# Minibinder against a Corynebacterium phage tail assembly protein

Target sequence: MATFTLDSLREVVDKKYAPTVIEDGDTRYELPNILRLEKKKRDKIFDLIASIEGAIEDGDGEDFDAQLSIFSEIIETAEKNGNGKALVNNLDDPAMLLEVATSWMEASELGEAEL

Starting binder: ESIKELRIILRSLKAELAKKGLSAKEVRDIMSQILGVNIELLKAILEEIDKMEEAEEEEAEEEENN

Predicted complex (target, then binder):
């Protein structure tokens, strides 16, 4: 049997729906858990995905540059501390962007609301 | 289920990328597939959130009408 205070309940939720965090010196980049994104940001990200939907499904190597560009815009949109542009400029190695994207999706997969 | 299938595919592609002896083209092609799957996952998660919000709106409207 578990008993919560409001603070302990908040802590449980914050750990469960944790952001993806990247620190670079004094700068903190934060991608919120997708389940906690504001609707305005979710709508913008959905529009970005829709812009290249056909190219995404092909998996062709020439689609990679378009995928990188769109995901960079998605990350910039999602970053909550106003550092999104700086973050995407620093993720200029495709392997680094890929690791961030994968980590963000893995961290955002957990939802207890699915029954 | 789309999200579950996409996560399985992602795990398999990450394993392929970790193999030795890949050409530069093979690495790029696998990276493109991984990024594409991540984009599809994001789309699927956002669609699920929108469905949950639509269901909540319908419940509120039914209570108001009753």

All structures here are computer models, and the effects on binding are predicted from their interfaces rather than measured.

## The hydrophobic face of the binder's second helix

The first mutant changes binder Ile34 to Glu and Leu42 to Met. In the starting design, which serves as the reference, Ile34 rests on target Leu98, and Leu42 sits among target Ile34, Ile45, Ile49, Ile74 and Met105. Predicted binding is far weaker, and the binder can no longer be placed reliably. A carboxylate beside Leu98 may be costly, but the methionine could also contribute.

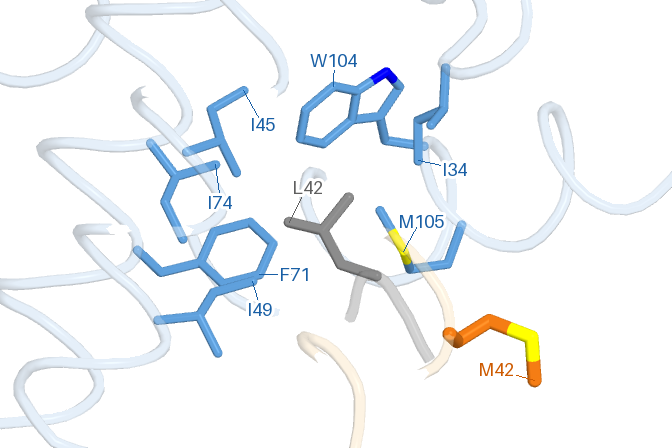
Leu42 to Met, overlaid on the reference pose near target Ile45, Ile49 and Met105, with the old side chain gray, the new one orange and the target's residues blue. These views use one predicted model apiece and draw its polar contacts as dashes; the discussion ignores those that don't recur across predictions.

Next, binder Ile39 to Asp is paired with Leu46 to Glu. Ile39 touches target Ile49, Gln67 and Phe71, while Leu46 lies against target Arg42, Ile45 and Phe46. Computed binding goes down sharply, with no dependable binding mode. Both mutations put acids on largely nonpolar surface, where they would probably shed water for little return.

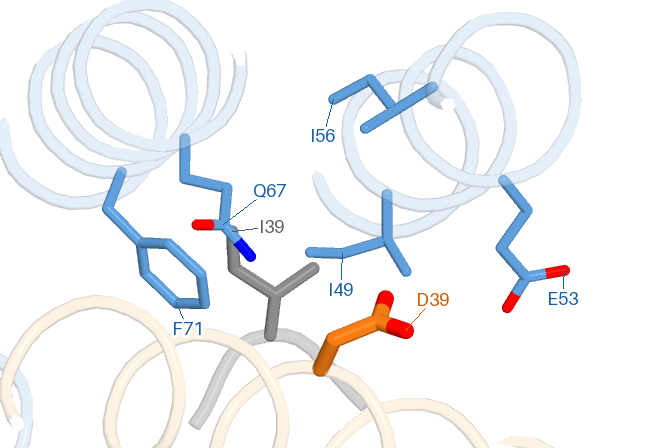
Ile39 to Asp, with target Ile49, Gln67 and Phe71.

Binder Leu41 to Val alters a residue whose only partner is target Met105. The modelled interaction gets much weaker and the pose becomes uncertain. Valine is shorter and less favorable in a helix, so lost reach or a less stable helix could be responsible.

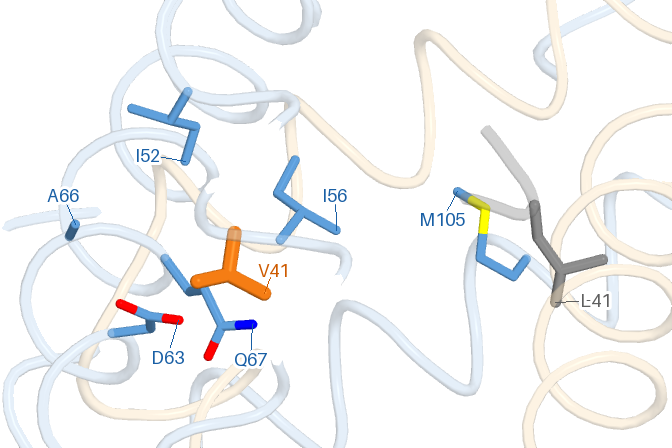
Leu41 to Val, overlaid on the reference pose, with target Ile52, Ile56, Gln67 and Met105.

Two aromatics come in with binder Leu35 to Phe and Ile39 to Phe. Leu35 nestles among target Phe64, Gln67, Leu68, Phe71, Leu97 and Leu98, and Ile39, one turn along, shares Gln67 and Phe71. The pair is predicted to destabilize the complex severely, and no trustworthy arrangement emerges. Two neighboring rings may be more than this surface can accommodate.

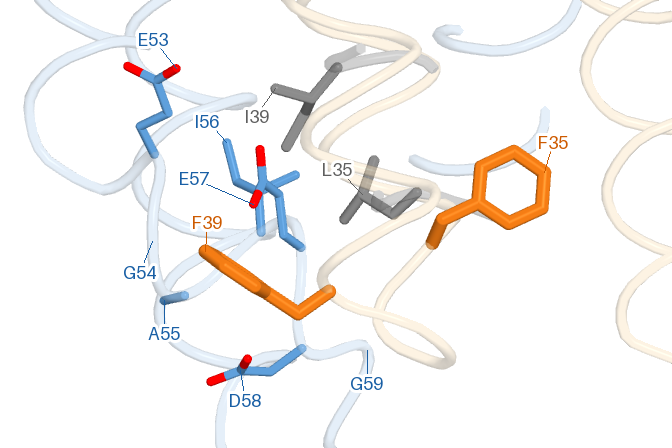
Leu35 to Phe and Ile39 to Phe, overlaid on the reference pose, with target residues Glu53 through Gly59.

Binder Leu17 to Glu, at a first-helix position that only grazes target Leu98, is combined with Leu42 to Met in the cluster around target Ile45 and Ile49. This mutant is far inferior by the score and has no well-defined pose. Met42 has now appeared twice, each time with a new glutamate, so its own effect remains unknown.

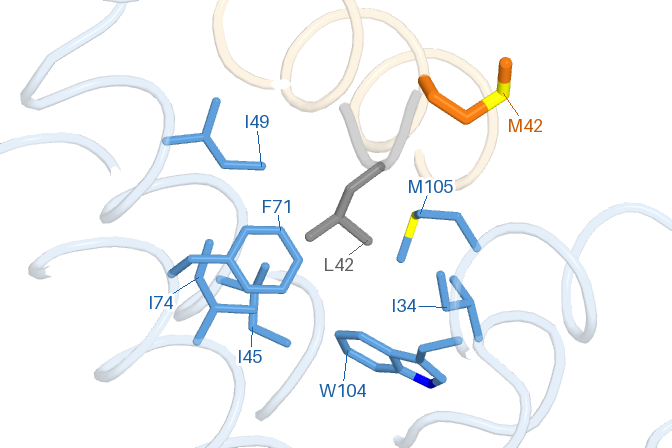
Leu42 to Met, overlaid on the reference pose among target Ile34, Ile45, Ile49, Ile74 and Met105.

## The first helix and the flanks of the core

Binder Arg7 to Met replaces a side chain that hydrogen-bonds to the backbone of target Met105 and forms a salt bridge with Glu109. Computed binding drops steeply, and the binder's placement is unreliable. Methionine keeps much of the length but has neither the charge nor the hydrogen-bond donors, which likely matter on this acidic stretch.

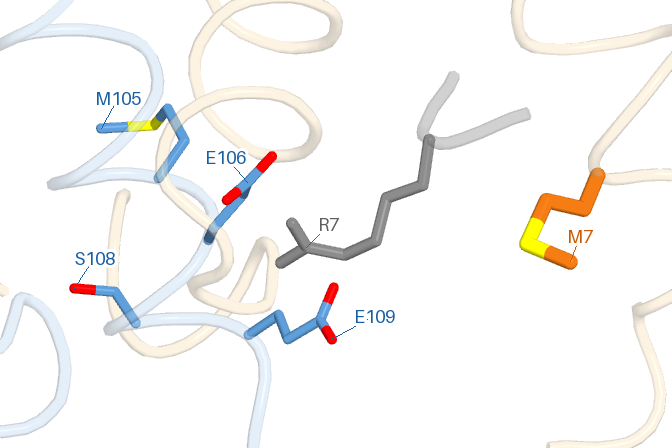
Arg7 to Met, overlaid on the reference pose beside target Met105, Glu106, Ser108 and Glu109.

The next mutant carries binder Leu17 to Arg and Ile45 to Leu. Leu17 brushes target Leu98, and Ile45 contacts target Ile34. Predicted binding is much weaker, again without a credible pose. Since Leu17 hardly reaches the target, a charge there might instead disturb the packing between the binder's helices, though this mutant cannot separate the two mutations.

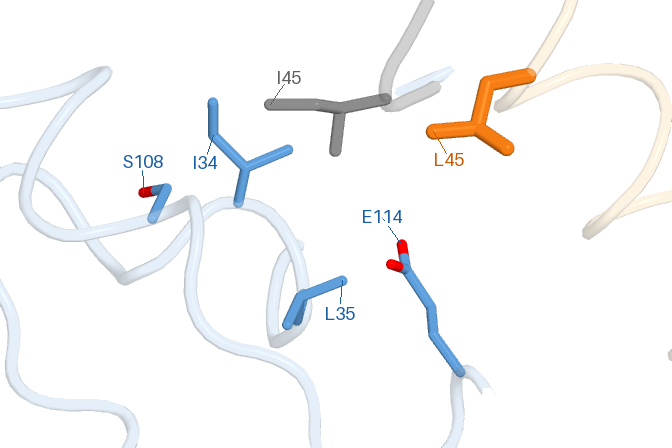
Ile45 to Leu, overlaid on the reference pose near target Ile34, Leu35, Ser108 and Glu114.

Binder Ile34 to Ala and Leu46 to Val shorten the side chains that meet target Leu98 and target Arg42, Ile45 and Phe46, respectively. The modelled interaction gets far weaker, leaving the docking in doubt. Reduced nonpolar coverage at either site is a plausible cause.

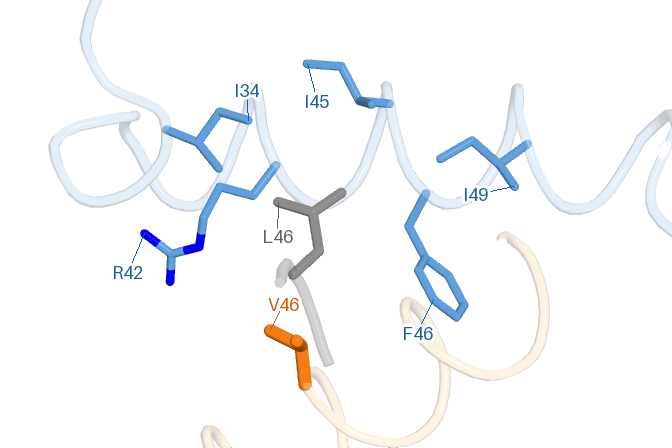
Leu46 to Val, overlaid on the reference pose with target Arg42, Ile45 and Phe46.

Binder Leu35 to Phe returns, now with Leu46 to Arg. Leu35 occupies the pocket around target Phe64 and Phe71, and Leu46 covers target Arg42, Ile45 and Phe46. The result is inferior by the score, so the starting design remains the reference. Phe35 retains all of leucine's partners, whereas Arg46 keeps only Phe46 and may be repelled by target Arg42. That a pose survives here hints that Phe39 was the greater problem in the double aromatic mutant.

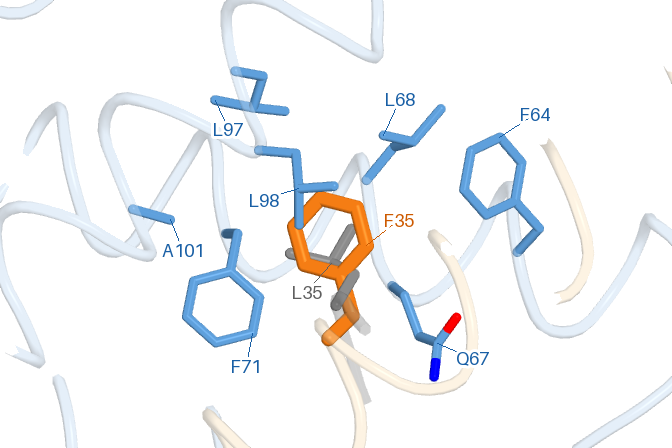
Leu35 to Phe among target Phe64, Gln67, Leu68, Phe71, Leu97 and Leu98.

## The Phe64 patch and the target's acidic end

Binder Met31 to Gln is made together with Ile45 to Leu. Met31 spreads over target Phe64, Pro94, Ala95 and Leu98, while Ile45 touches target Ile34. Predicted binding is stronger, and this mutant becomes the reference.

Gln31 keeps only Phe64 and Leu98, and Leu45 adds target Glu112 to its Ile34 contact. On the binder's first helix, Arg7 gains a hydrogen bond to target Ser108 and a salt bridge with Glu112, and Arg11 pairs with target Glu109. Closer engagement of the acidic end may explain the gain, although neither mutation can be credited alone. Leu45 is tolerated here, which casts suspicion on Arg17 in the earlier pairing.

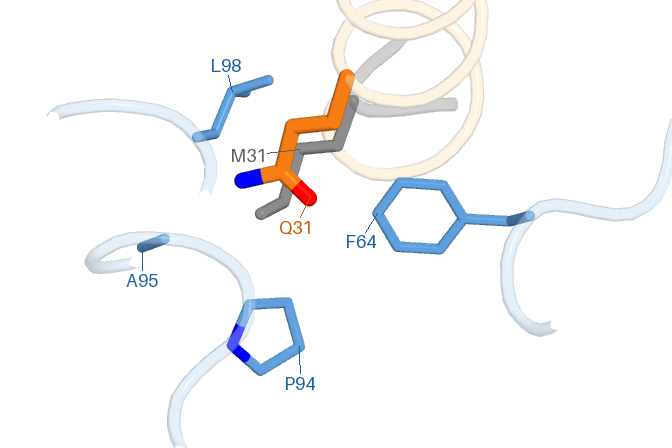
Met31 to Gln, with target Phe64, Pro94, Ala95 and Leu98.

On this background come binder Gln31 to Asn and Leu35 to Arg. Both original residues touch target Phe64 and Leu98, and Leu35 also reaches Gln67, Leu68 and Phe71. Computed binding goes down a long way. Asn31 has no lasting contact, and Arg35 hydrogen-bonds to Gln67 but loses Leu68. That bond probably cannot repay the cost of a charge in a hydrophobic pocket. Binder Arg7 also gives up its hydrogen bonds to target Met105 and Ser108.

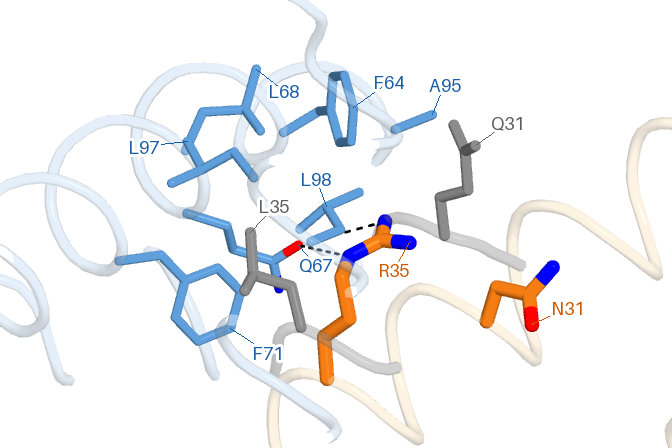
Leu35 to Arg and Gln31 to Asn, near target Phe64, Gln67, Leu68, Phe71 and Leu98.

Binder Glu48 to Thr and Glu53 to Ile remove two acids, the first lying against target Leu115 and the second forming a salt bridge with target Arg42. Predicted binding is about the same, and neither mutation is kept. Thr48 meets target Leu110, while Ile53 only skims Arg42. New contacts from binder Ile3 and Lys4 to the target's tail may offset the salt bridges lost at binder positions 7, 11 and 53.

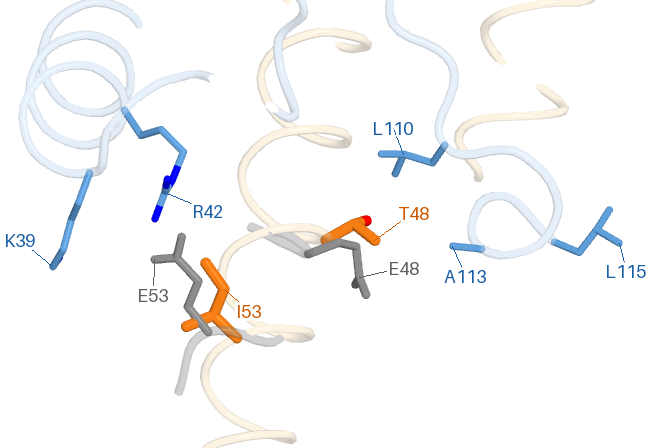
Glu48 to Thr and Glu53 to Ile, with target Arg42, Leu110 and Leu115.

Binder Arg7 to Ala trims a side chain that now hydrogen-bonds to target Ser108 and the Met105 backbone, lies along Glu109 and pairs with Glu112. The mutation is predicted to destabilize the complex. Ala7 retains only the Glu109 contact. As with methionine, losing the polar interactions is the likely cost, though the contacts do not explain why the drop is smaller this time.

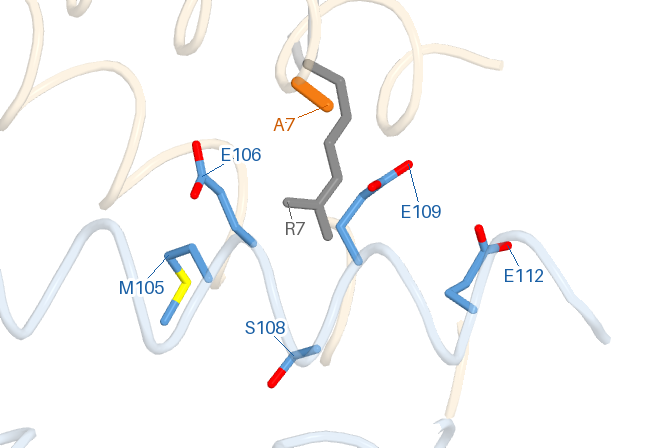
Arg7 to Ala beside target Met105, Ser108, Glu109 and Glu112.

Another mutant combines binder Leu35 to Ile, in the pocket lined by target Phe64, Leu68 and Phe71, with Glu47 to Tyr, at a residue touching target Phe46. The modelled interaction gets much weaker. Ile35 no longer reaches Leu68, Tyr47 finds no steady partner, and binder Arg7 and Arg11 lose their salt bridges to target Glu112 and Glu109. Isoleucine branches nearer the backbone and may fit the pocket poorly, but the tyrosine could share the blame.

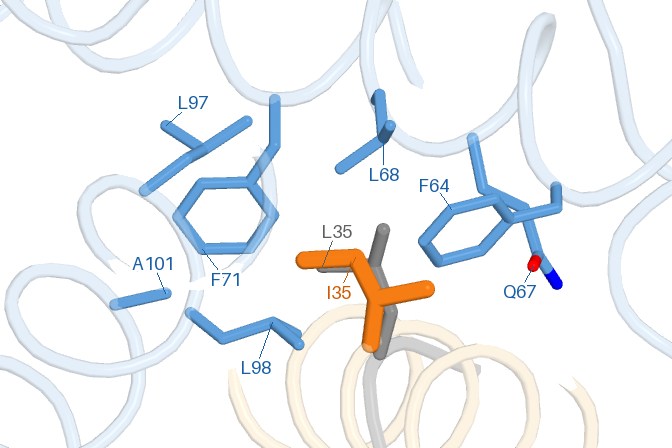
Leu35 to Ile among target Phe64, Gln67, Leu68, Phe71 and Leu98.

## Rim and center of the second helix

Binder Glu62 to Asp concerns a residue with no persistent target contact. Computed binding is essentially unchanged, and the reference keeps its glutamate. Asp62 also stays clear of the target, so little effect would be expected from exchanging one acid for another.

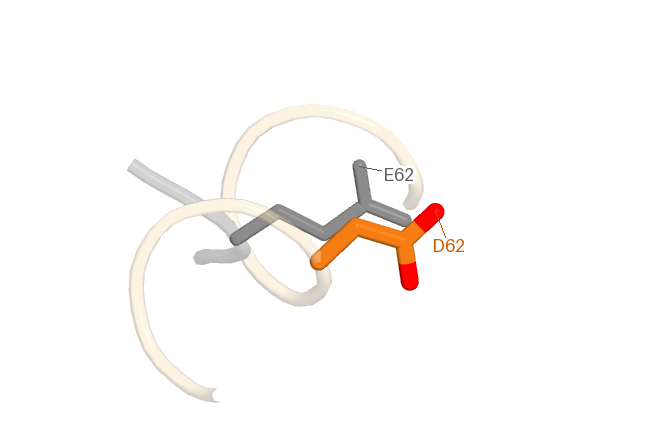
Glu62 to Asp, with no target residue near enough to be drawn.

Binder Arg28 to Tyr and Leu41 to Phe place rings where the reference contacts target Phe64 and Met105, respectively. This mutant is far inferior by the score. Both contacts persist and Phe41 adds target Glu109, but binder Arg7 loses its hydrogen bonds to target Met105 and Ser108. The bulkier Phe41 may crowd that site, although Tyr28 cannot be excluded.

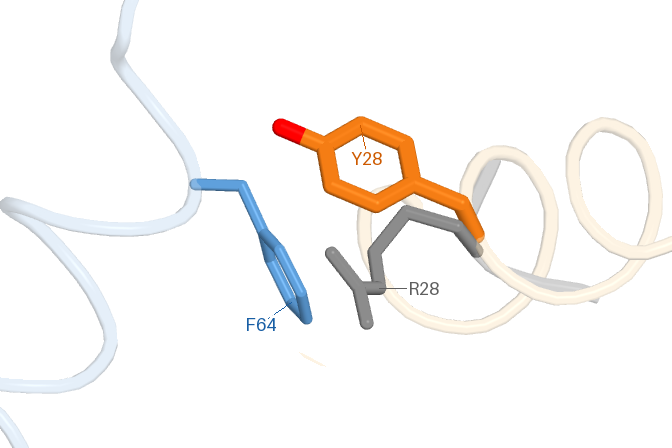
Arg28 to Tyr next to target Phe64.

Binder Asn38 to Leu changes a polar residue that touches target Phe71 and Met105 and hydrogen-bonds to Thr102. Computed binding goes up, and the mutation is carried forward. Leu38 gives up the hydrogen bond but fits against target Phe71, Ala101, Thr102 and Met105. These surroundings are mostly nonpolar, so burying a leucine is probably worth more than burying an amide with its bond.

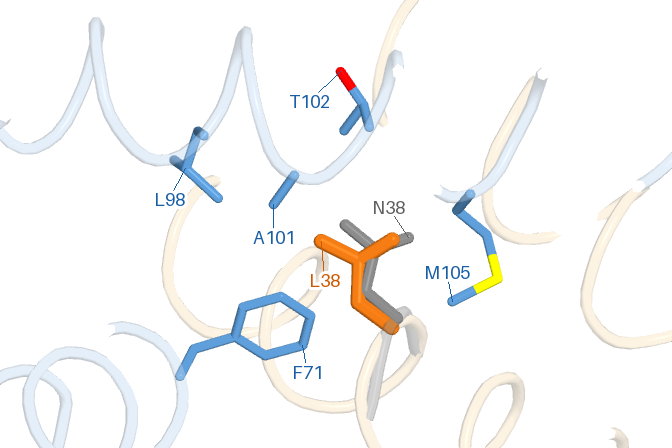
Asn38 to Leu among target Phe71, Ala101, Thr102 and Met105.

## The resulting design

The best design carries Met31 to Gln, Asn38 to Leu and Ile45 to Leu. Its predicted binding is far stronger than that of the starting design, and its interface is modelled with confidence.

Final binder: ESIKELRIILRSLKAELAKKGLSAKEVRDIQSQILGVLIELLKALLEEIDKMEEAEEEEAEEEENN

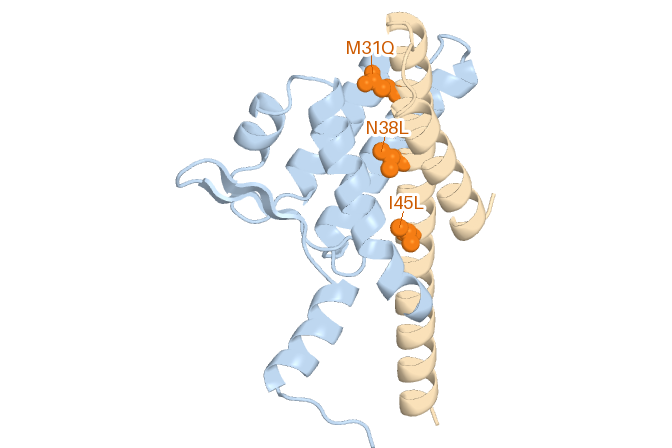
The whole final complex, with the target pale blue, the binder pale orange and the side chains that differ from the start as orange spheres.

## What the target wants from a binder

The predictions favor a continuous aliphatic face on the binder's second helix. Leu35 fills the pocket around target Phe64, Leu68 and Phe71, and Leu38 covers target Ala101 and Met105. Binder Ile39, Leu42 and Leu46 continue across target Phe71, Ile49, Ile45 and Phe46, flanked by binder Ile34, Leu41 and Leu45. Single mutations support leucine over asparagine at 38 and over valine at 41, while the other core preferences rest on paired mutations.

At the edges, the models favor arginine at binder position 7, which offers charge and hydrogen bonds to the target's acidic end. Glutamine suits position 31, at least alongside Leu45. Binder Lys14, Lys43 and Glu53 form salt bridges with target Glu106, Glu53 and Arg42, respectively, although the last can be lost in one mutant without a clear predicted penalty.

The predictions argue against charges in the hydrophobic face or at binder Leu17, against shortening core side chains or replacing them with aromatics, and against removing Arg7.